Exploring nanobody substitutions against a PemK/MazF family toxin

The target is a bacterial type II toxin-antitoxin system PemK/MazF family toxin: MPVQAWRVYLIKFPLPDQPGKAITKFAVNLQEGRTIRHSPTMVCVIITTFQSAEPGKLYPTDVILTPEESGTKFGAKVLCNQIHTIDKPMIIDFKYRLSPATMREIDERLLLGVGIIKIEDLESETE

The starting nanobody, numbered sequentially like the target, is: QVQLQESGGGLVQAGGSLRLSCAASGNSYSLRYMGWYRQAPGKEREFVAAIFTGGSANYADSVKGRFTISRDNAKNTVYLQMNSLKPEDTAVYYCASGVTDYWGQGTQVTVSS

Predicted complex (target, then binder):
Amino acid sequence: MPVQAWRVYLIKFPLPDQPGKAITKFAVNLQEGRTIRHSPTMVCVIITTFQSAEPGKLYPTDVILTPEESGTKFGAKVLCNQIHTIDKPMIIDFKYRLSPATMREIDERLLLGVGIIKIEDLESETE
Amino acid sequence: QVQLQESGGGLVQAGGSLRLSCAASGNSYSLRYMGWYRQAPGKEREFVAAIFTGGSANYADSVKGRFTISRDNAKNTVYLQMNSLKPEDTAVYYCASGVTDYWGQGTQVTVSS
Repeated sequence: MPVQAWRVYLIKFPLPDQPGKAITKFAVNLQEGRTIRHSPTMVCVIITTFQSAEPGKLYPTDVILTPEESGTKFGAKVLCNQIHTIDKPMIIDFKYRLSPATMREIDERLLLGVGIIKIEDLESETE
Repeated sequence: QVQLQESGGGLVQAGGSLRLSCAASGNSYSLRYMGWYRQAPGKEREFVAAIFTGGSANYADSVKGRFTISRDNAKNTVYLQMNSLKPEDTAVYYCASGVTDYWGQGTQVTVSS
């Protein structure tokens, strides 16, 4: 399946202790251009759909998706501290595309999630 | 930094209405998901309502149909319209940024029977 930047996919995420079994997760492809086109894998971050009106604990590495962006009842969050590599055959379906603004937020929180920048760098007022 | 100022609290009779306001400042990430929590004496803080930049809103079951959250993005202000108030709605109401754990100082709402 061709994988494209800024796209959210439904994936089979393997259970490490149950060979041949997987759970379904939404994921955002993080790669662009030649890197993704020629790779047998996709590097991605996981999305968790909110299960109720209250989203639970949110971390500075999370990016919130609105109900409209995610097509969900209560919204969703992108877990930018949960980076994974999956084999492309584990991709079930394309779901939707994120806006450039949302992808810039994800890029920023990825840098925080891998420790390249600190939370103080993000709390300054900038336009 | 996120700055949050609540206003509009007060004393109201059961069945009455009150409108809370939260003036906010901060970056777009911090203001993307704004909301209200409340805490009654001796109880844990509980979720009331929250609203996304785009206007979609989530509500606790205990306030659905009675409370309406809204926002004015031009003024960075979030509102909570509280109708059909009950004594159990008595609490300090806090405005919050959902992603940054920043809170206002709170505004007291007291509903007399």

All structures and binding effects here are predicted, not measured.

The binder's CDR2 residue Ser56 rests against target Pro67 and hydrogen-bonds to Glu68. Would S56T be a gain or a loss for binding?

Result: A large predicted loss, with no reliable binding pose. Threonine's extra methyl may fit poorly beside this target helix.

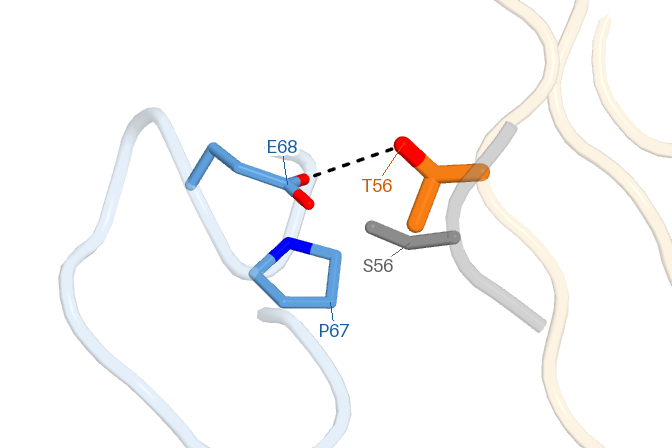
S56T near target Pro67 and Glu68, with the old side chain gray, the new one orange and target residues blue. Each close-up shows one of several predicted models, with close polar atoms joined by dashes; the text goes by what most predictions agree on, which may be fewer bonds.

In CDR1, Arg32 hydrogen-bonds to the target's Ile64 backbone and forms salt bridges with Glu69 and Glu105. Does R32K increase binding, decrease it or leave it unchanged?

Result: Predicted binding increases, and this design becomes the parent sequence for what follows. Lysine keeps those interactions, suiting the acidic patch, while binder Asn58 loses a hydrogen bond to target Ala53's backbone. The contacts do not explain the gain.

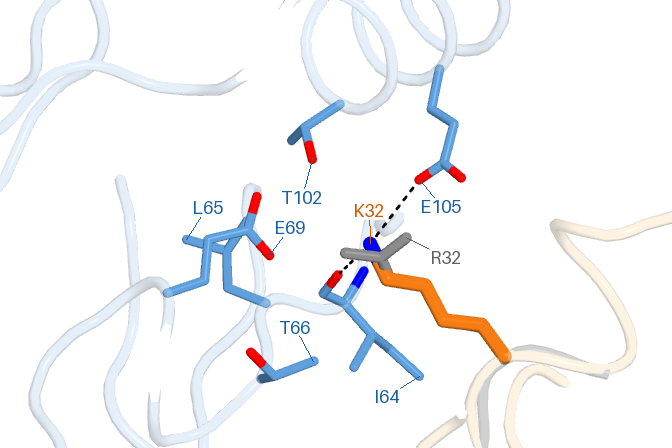
R32K near target Ile64, Glu69 and Glu105.

Tyr59 in CDR2 grazes target Ala53, while Val99 in CDR3 grazes Leu58 and Ile64. With Y59F and V99F together, how would affinity compare?

Result: Predicted affinity is much lower, and no convincing pose emerges. Crowding at position 99 or the missing hydroxyl at 59 could be responsible.

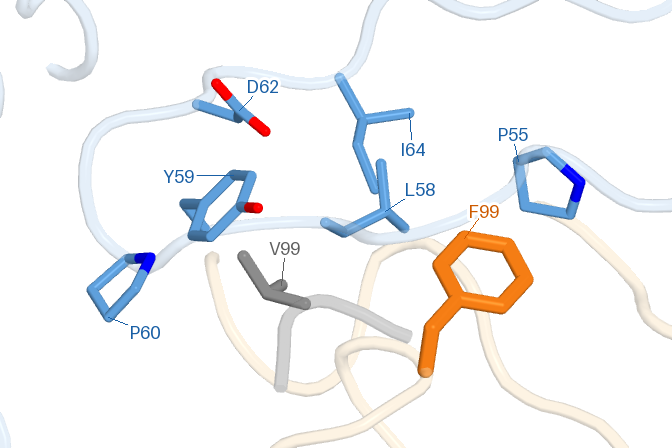
V99F overlaid on the earlier pose, near target Leu58 and Ile64.

CDR1's Tyr33 lies against target Pro55 and Ile64, and CDR3's Gly98 brushes Leu58 and Ile64. Would Y33T with G98D give a better binder?

Result: No, a much worse one is predicted, with no settled pose. Shortening one side chain and adding charge could each disturb this hydrophobic patch.

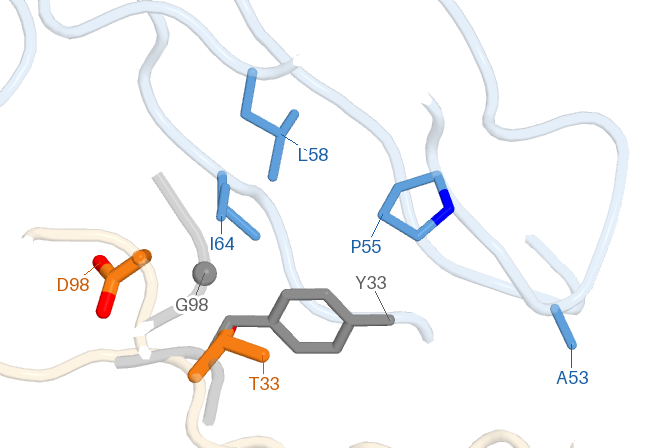
Y33T and G98D overlaid on the earlier pose, near target Pro55, Leu58 and Ile64.

Tyr59 has only its glancing contact with target Ala53. Is Y59K alone likely to make the binder stickier?

Result: No, it is predicted to be far less sticky. Lysine grazes Ala53 too, so the contacts offer no explanation. Tyrosine may help support the nanobody's own structure.

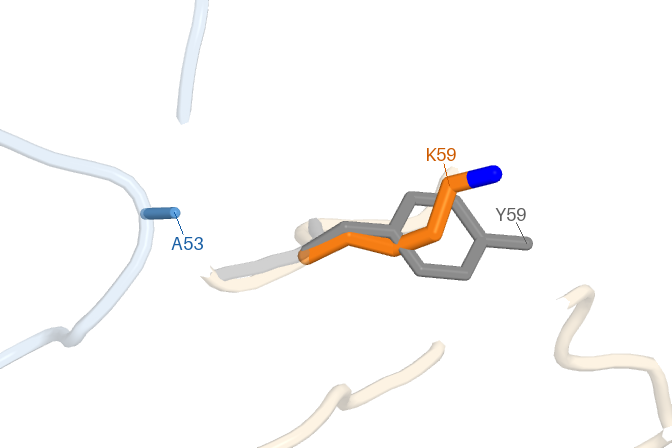
Y59K near target Ala53.

Next to Tyr59, Asn58 sits against target Ala53 and Phe74 and hydrogen-bonds to Phe74's backbone. Would N58W with Y59F be a gain or a loss?

Result: A large predicted loss, leaving the pose uncertain. Tryptophan may be too bulky here, but Y59F could also contribute.

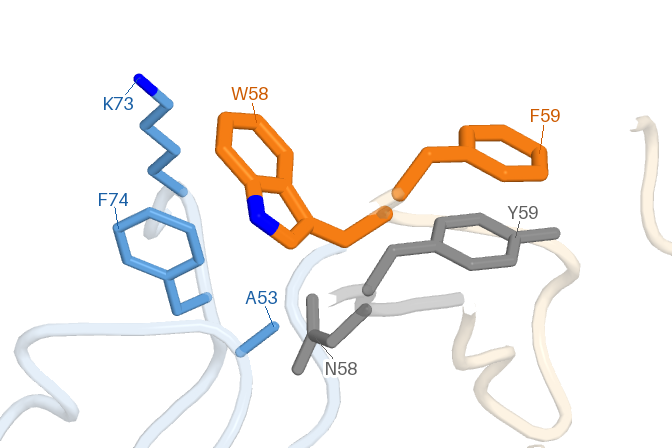
N58W and Y59F near target Ala53, Lys73 and Phe74.

CDR3's Tyr102 hydrogen-bonds to target Glu123 in the starting design but has no consistent contact in the parent sequence. How would you classify the effect of Y102K?

Result: Predicted binding decreases. Lysine finds no lasting partner either. Binder Asn58 regains its bond to target Ala53, but Tyr29 leaves target Val63 and Lys32 loses its salt bridge to Glu69, suggesting an indirect effect.

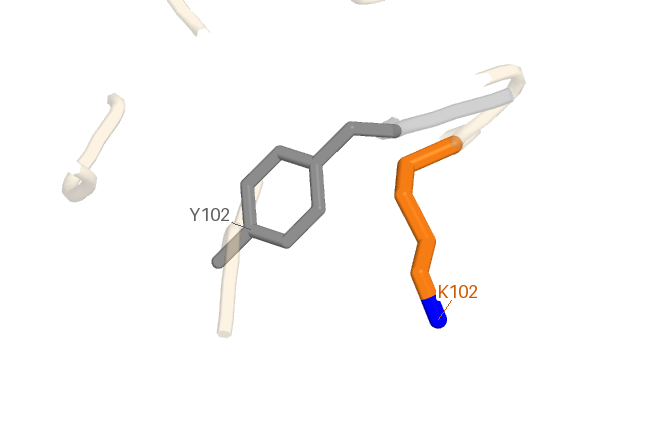
Y102K, with no target residue close enough to draw.

Phe52 in CDR2 nestles against target Ile64, Thr66 and Pro67. Imagine a design differing only by F52V: how would its affinity compare?

Result: Much lower affinity is predicted, without a dependable pose. Valine is probably too short to cover the surface that the ring spans.

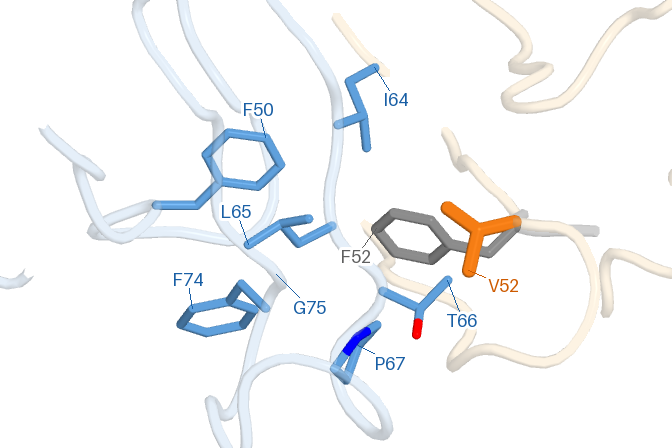
F52V overlaid on the earlier pose, near target Ile64, Thr66 and Pro67.

Ser56 still touches target Pro67 and bonds to Glu68. Would S56H make a better binder?

Result: No, a worse one is predicted. Histidine keeps the Pro67 contact but loses the hydrogen bond. Binder Tyr29 and Lys32 also lose target Val63 and Glu69, respectively. Taken with S56T, this suggests a site suited to a small, unbranched hydrogen-bond donor.

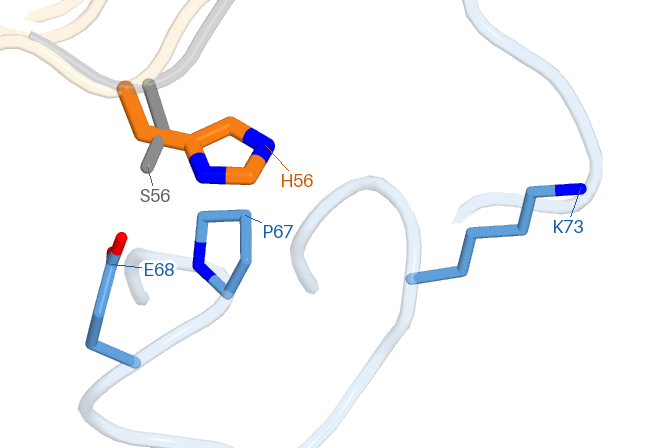
S56H near target Pro67 and Glu68.

Gly98, lacking a side chain, only skims target Leu58 and Ile64. Is G98L likely to make the binder stickier?

Result: Yes, it is predicted to be stickier, and it becomes the parent sequence. Leucine reaches target Pro55, plausibly burying more nonpolar surface. Binder Lys32 now leans on target Ile64, while Tyr33 loses that contact and Tyr29 loses Val63.

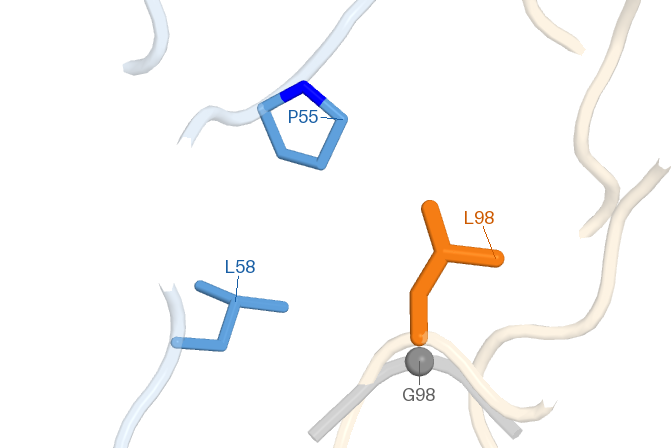
G98L near target Pro55 and Leu58.

With Leu98 resting on target Pro55, would L98Q be a gain or a loss?

Result: A predicted loss. Glutamine still reaches Pro55, but its polar amide probably suits the proline ring less well.

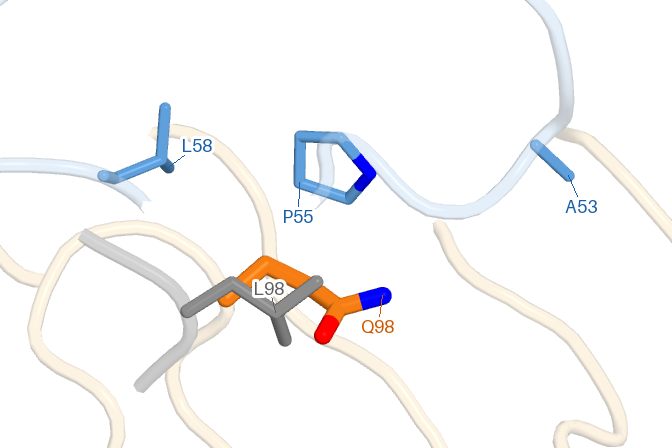
L98Q near target Ala53, Pro55 and Leu58.

CDR1's Tyr29 hydrogen-bonds to the backbone of target Pro60 and Asp62 and lies against Arg109. Does Y29E increase binding, decrease it or leave it unchanged?

Result: Predicted binding decreases. Glutamate gives up those contacts and sits against target Glu105, where like charges probably repel.

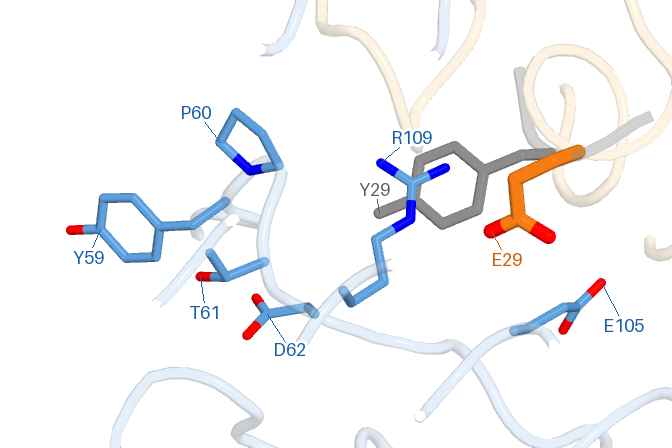
Y29E near target Pro60, Asp62, Glu105 and Arg109.

Gly26 in CDR1 makes no consistent target contact. How would affinity compare after G26P?

Result: Predicted affinity is lower. Proline just brushes target Thr126, and binder Tyr33 gains contact with target Leu58. However, Tyr29 loses its bond to target Asp62, Ser56 slips off Pro67, and Leu98 leaves Pro55. Restricting the loop's backbone may shift the whole fit.

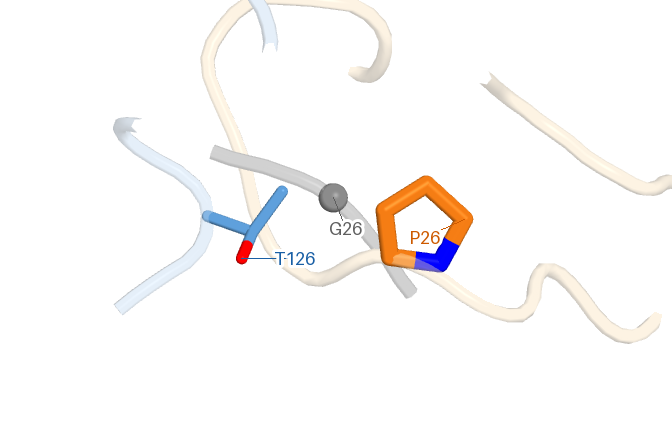
G26P near target Thr126.

In the parent sequence, Leu98 touches target Pro55 and Val99 now rests on Ile64. Would L98M with V99A give a better binder?

Result: Yes, a better one is predicted, and both substitutions carry forward. Methionine keeps Pro55, while alanine only grazes Leu58 and Ile64. Binder Tyr33 replaces Lys32 against Ile64's surface. A flexible chain beside a smaller neighbor may fit more easily, though neither substitution can be credited alone.

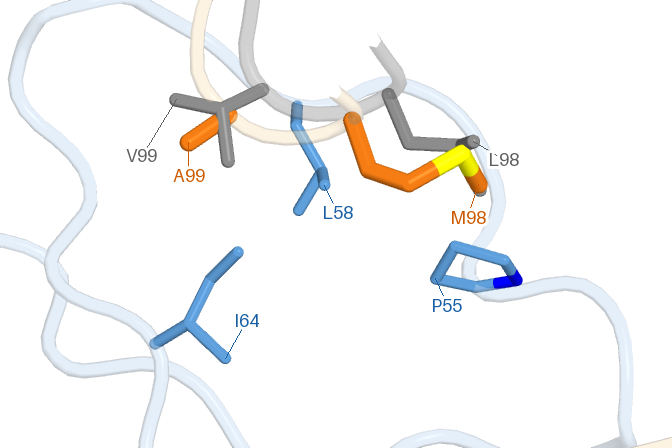
L98M and V99A near target Pro55, Leu58 and Ile64.

Asn58 still contacts target Ala53 and Phe74, bonding to the latter's backbone. Is N58T likely to make the binder stickier?

Result: No, it is predicted to be far less sticky. Threonine touches both residues but bonds to Ala53's backbone instead, and binder Gln1 gains a backbone hydrogen bond with target Glu123. The Phe74 bond may matter, though the contacts hardly explain so large a drop.

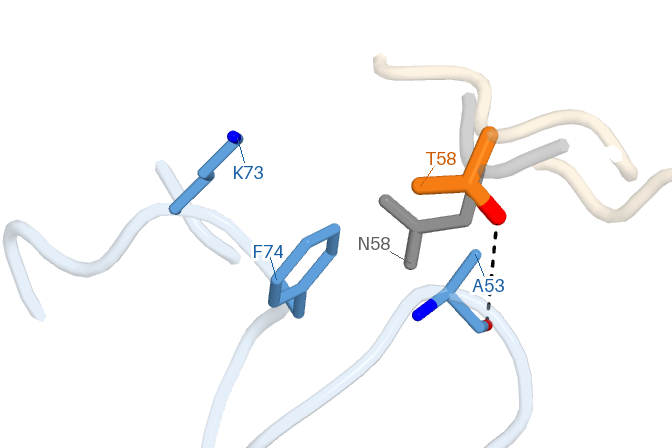
N58T near target Ala53, Lys73 and Phe74.

Tyr33 lies against target Pro55 and Ile64. Would Y33M be a gain or a loss?

Result: A predicted gain, and the substitution is kept. Methionine retains both contacts, while binder Tyr29 regains target Val63 and Lys32 settles against Ile64 and Thr66. The slimmer hydrophobic chain may let CDR1 sit more snugly.

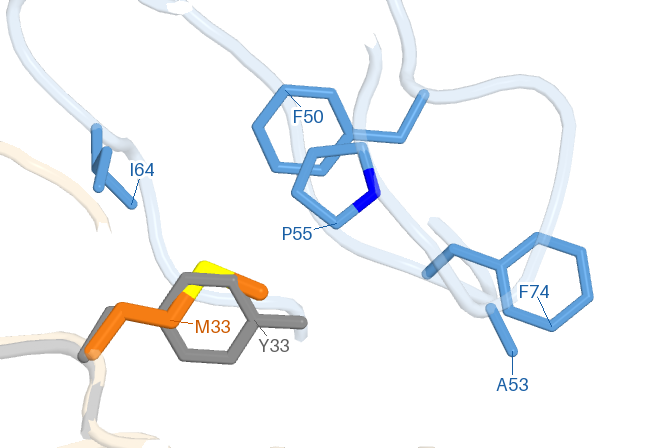
Y33M near target Pro55, Ile64 and Phe74.

The best design combines R32K, Y33M, G98M and V99A. It has a confidently modelled interface and is predicted to bind far better than the start: QVQLQESGGGLVQAGGSLRLSCAASGNSYSLKMMGWYRQAPGKEREFVAAIFTGGSANYADSVKGRFTISRDNAKNTVYLQMNSLKPEDTAVYYCASMATDYWGQGTQVTVSS

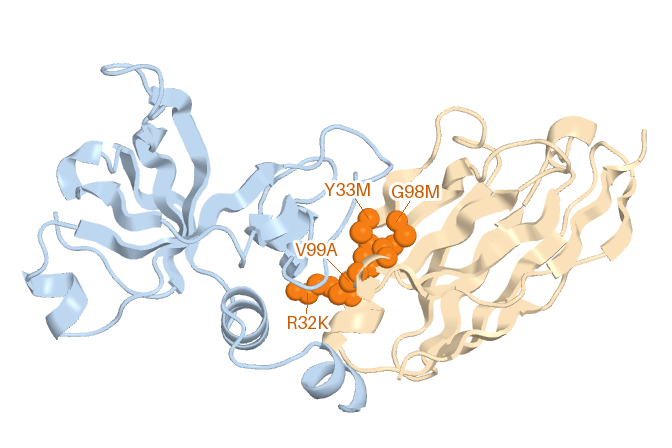
The final complex, with the target pale blue, the binder pale orange and side chains that differ from the start as orange spheres.

So what does this target want? The predictions favor nonpolar cover for its Pro55 and Ile64, supplied by methionines at binder positions 33 and 98, with alanine alongside at 99. They also favor the aromatic Phe52 across target Ile64, Thr66 and Pro67. Framework Phe47 contacts target Ala53 and Glu54, though it is never varied.

Around these contacts, the predictions favor specific polar partners: lysine at binder position 32 for target Glu105, tyrosine at 29 for the Pro60 and Asp62 backbone, serine at 56 for Glu68, and asparagine at 58 for the Phe74 backbone.

They argue against negative charge at binder position 29, a polar side chain at 98, shrinking 52, enlarging 56, threonine at 58 and proline at 26. They also favor keeping Tyr59 and Tyr102, where lysine lowers predicted binding even though neither tyrosine has much target contact.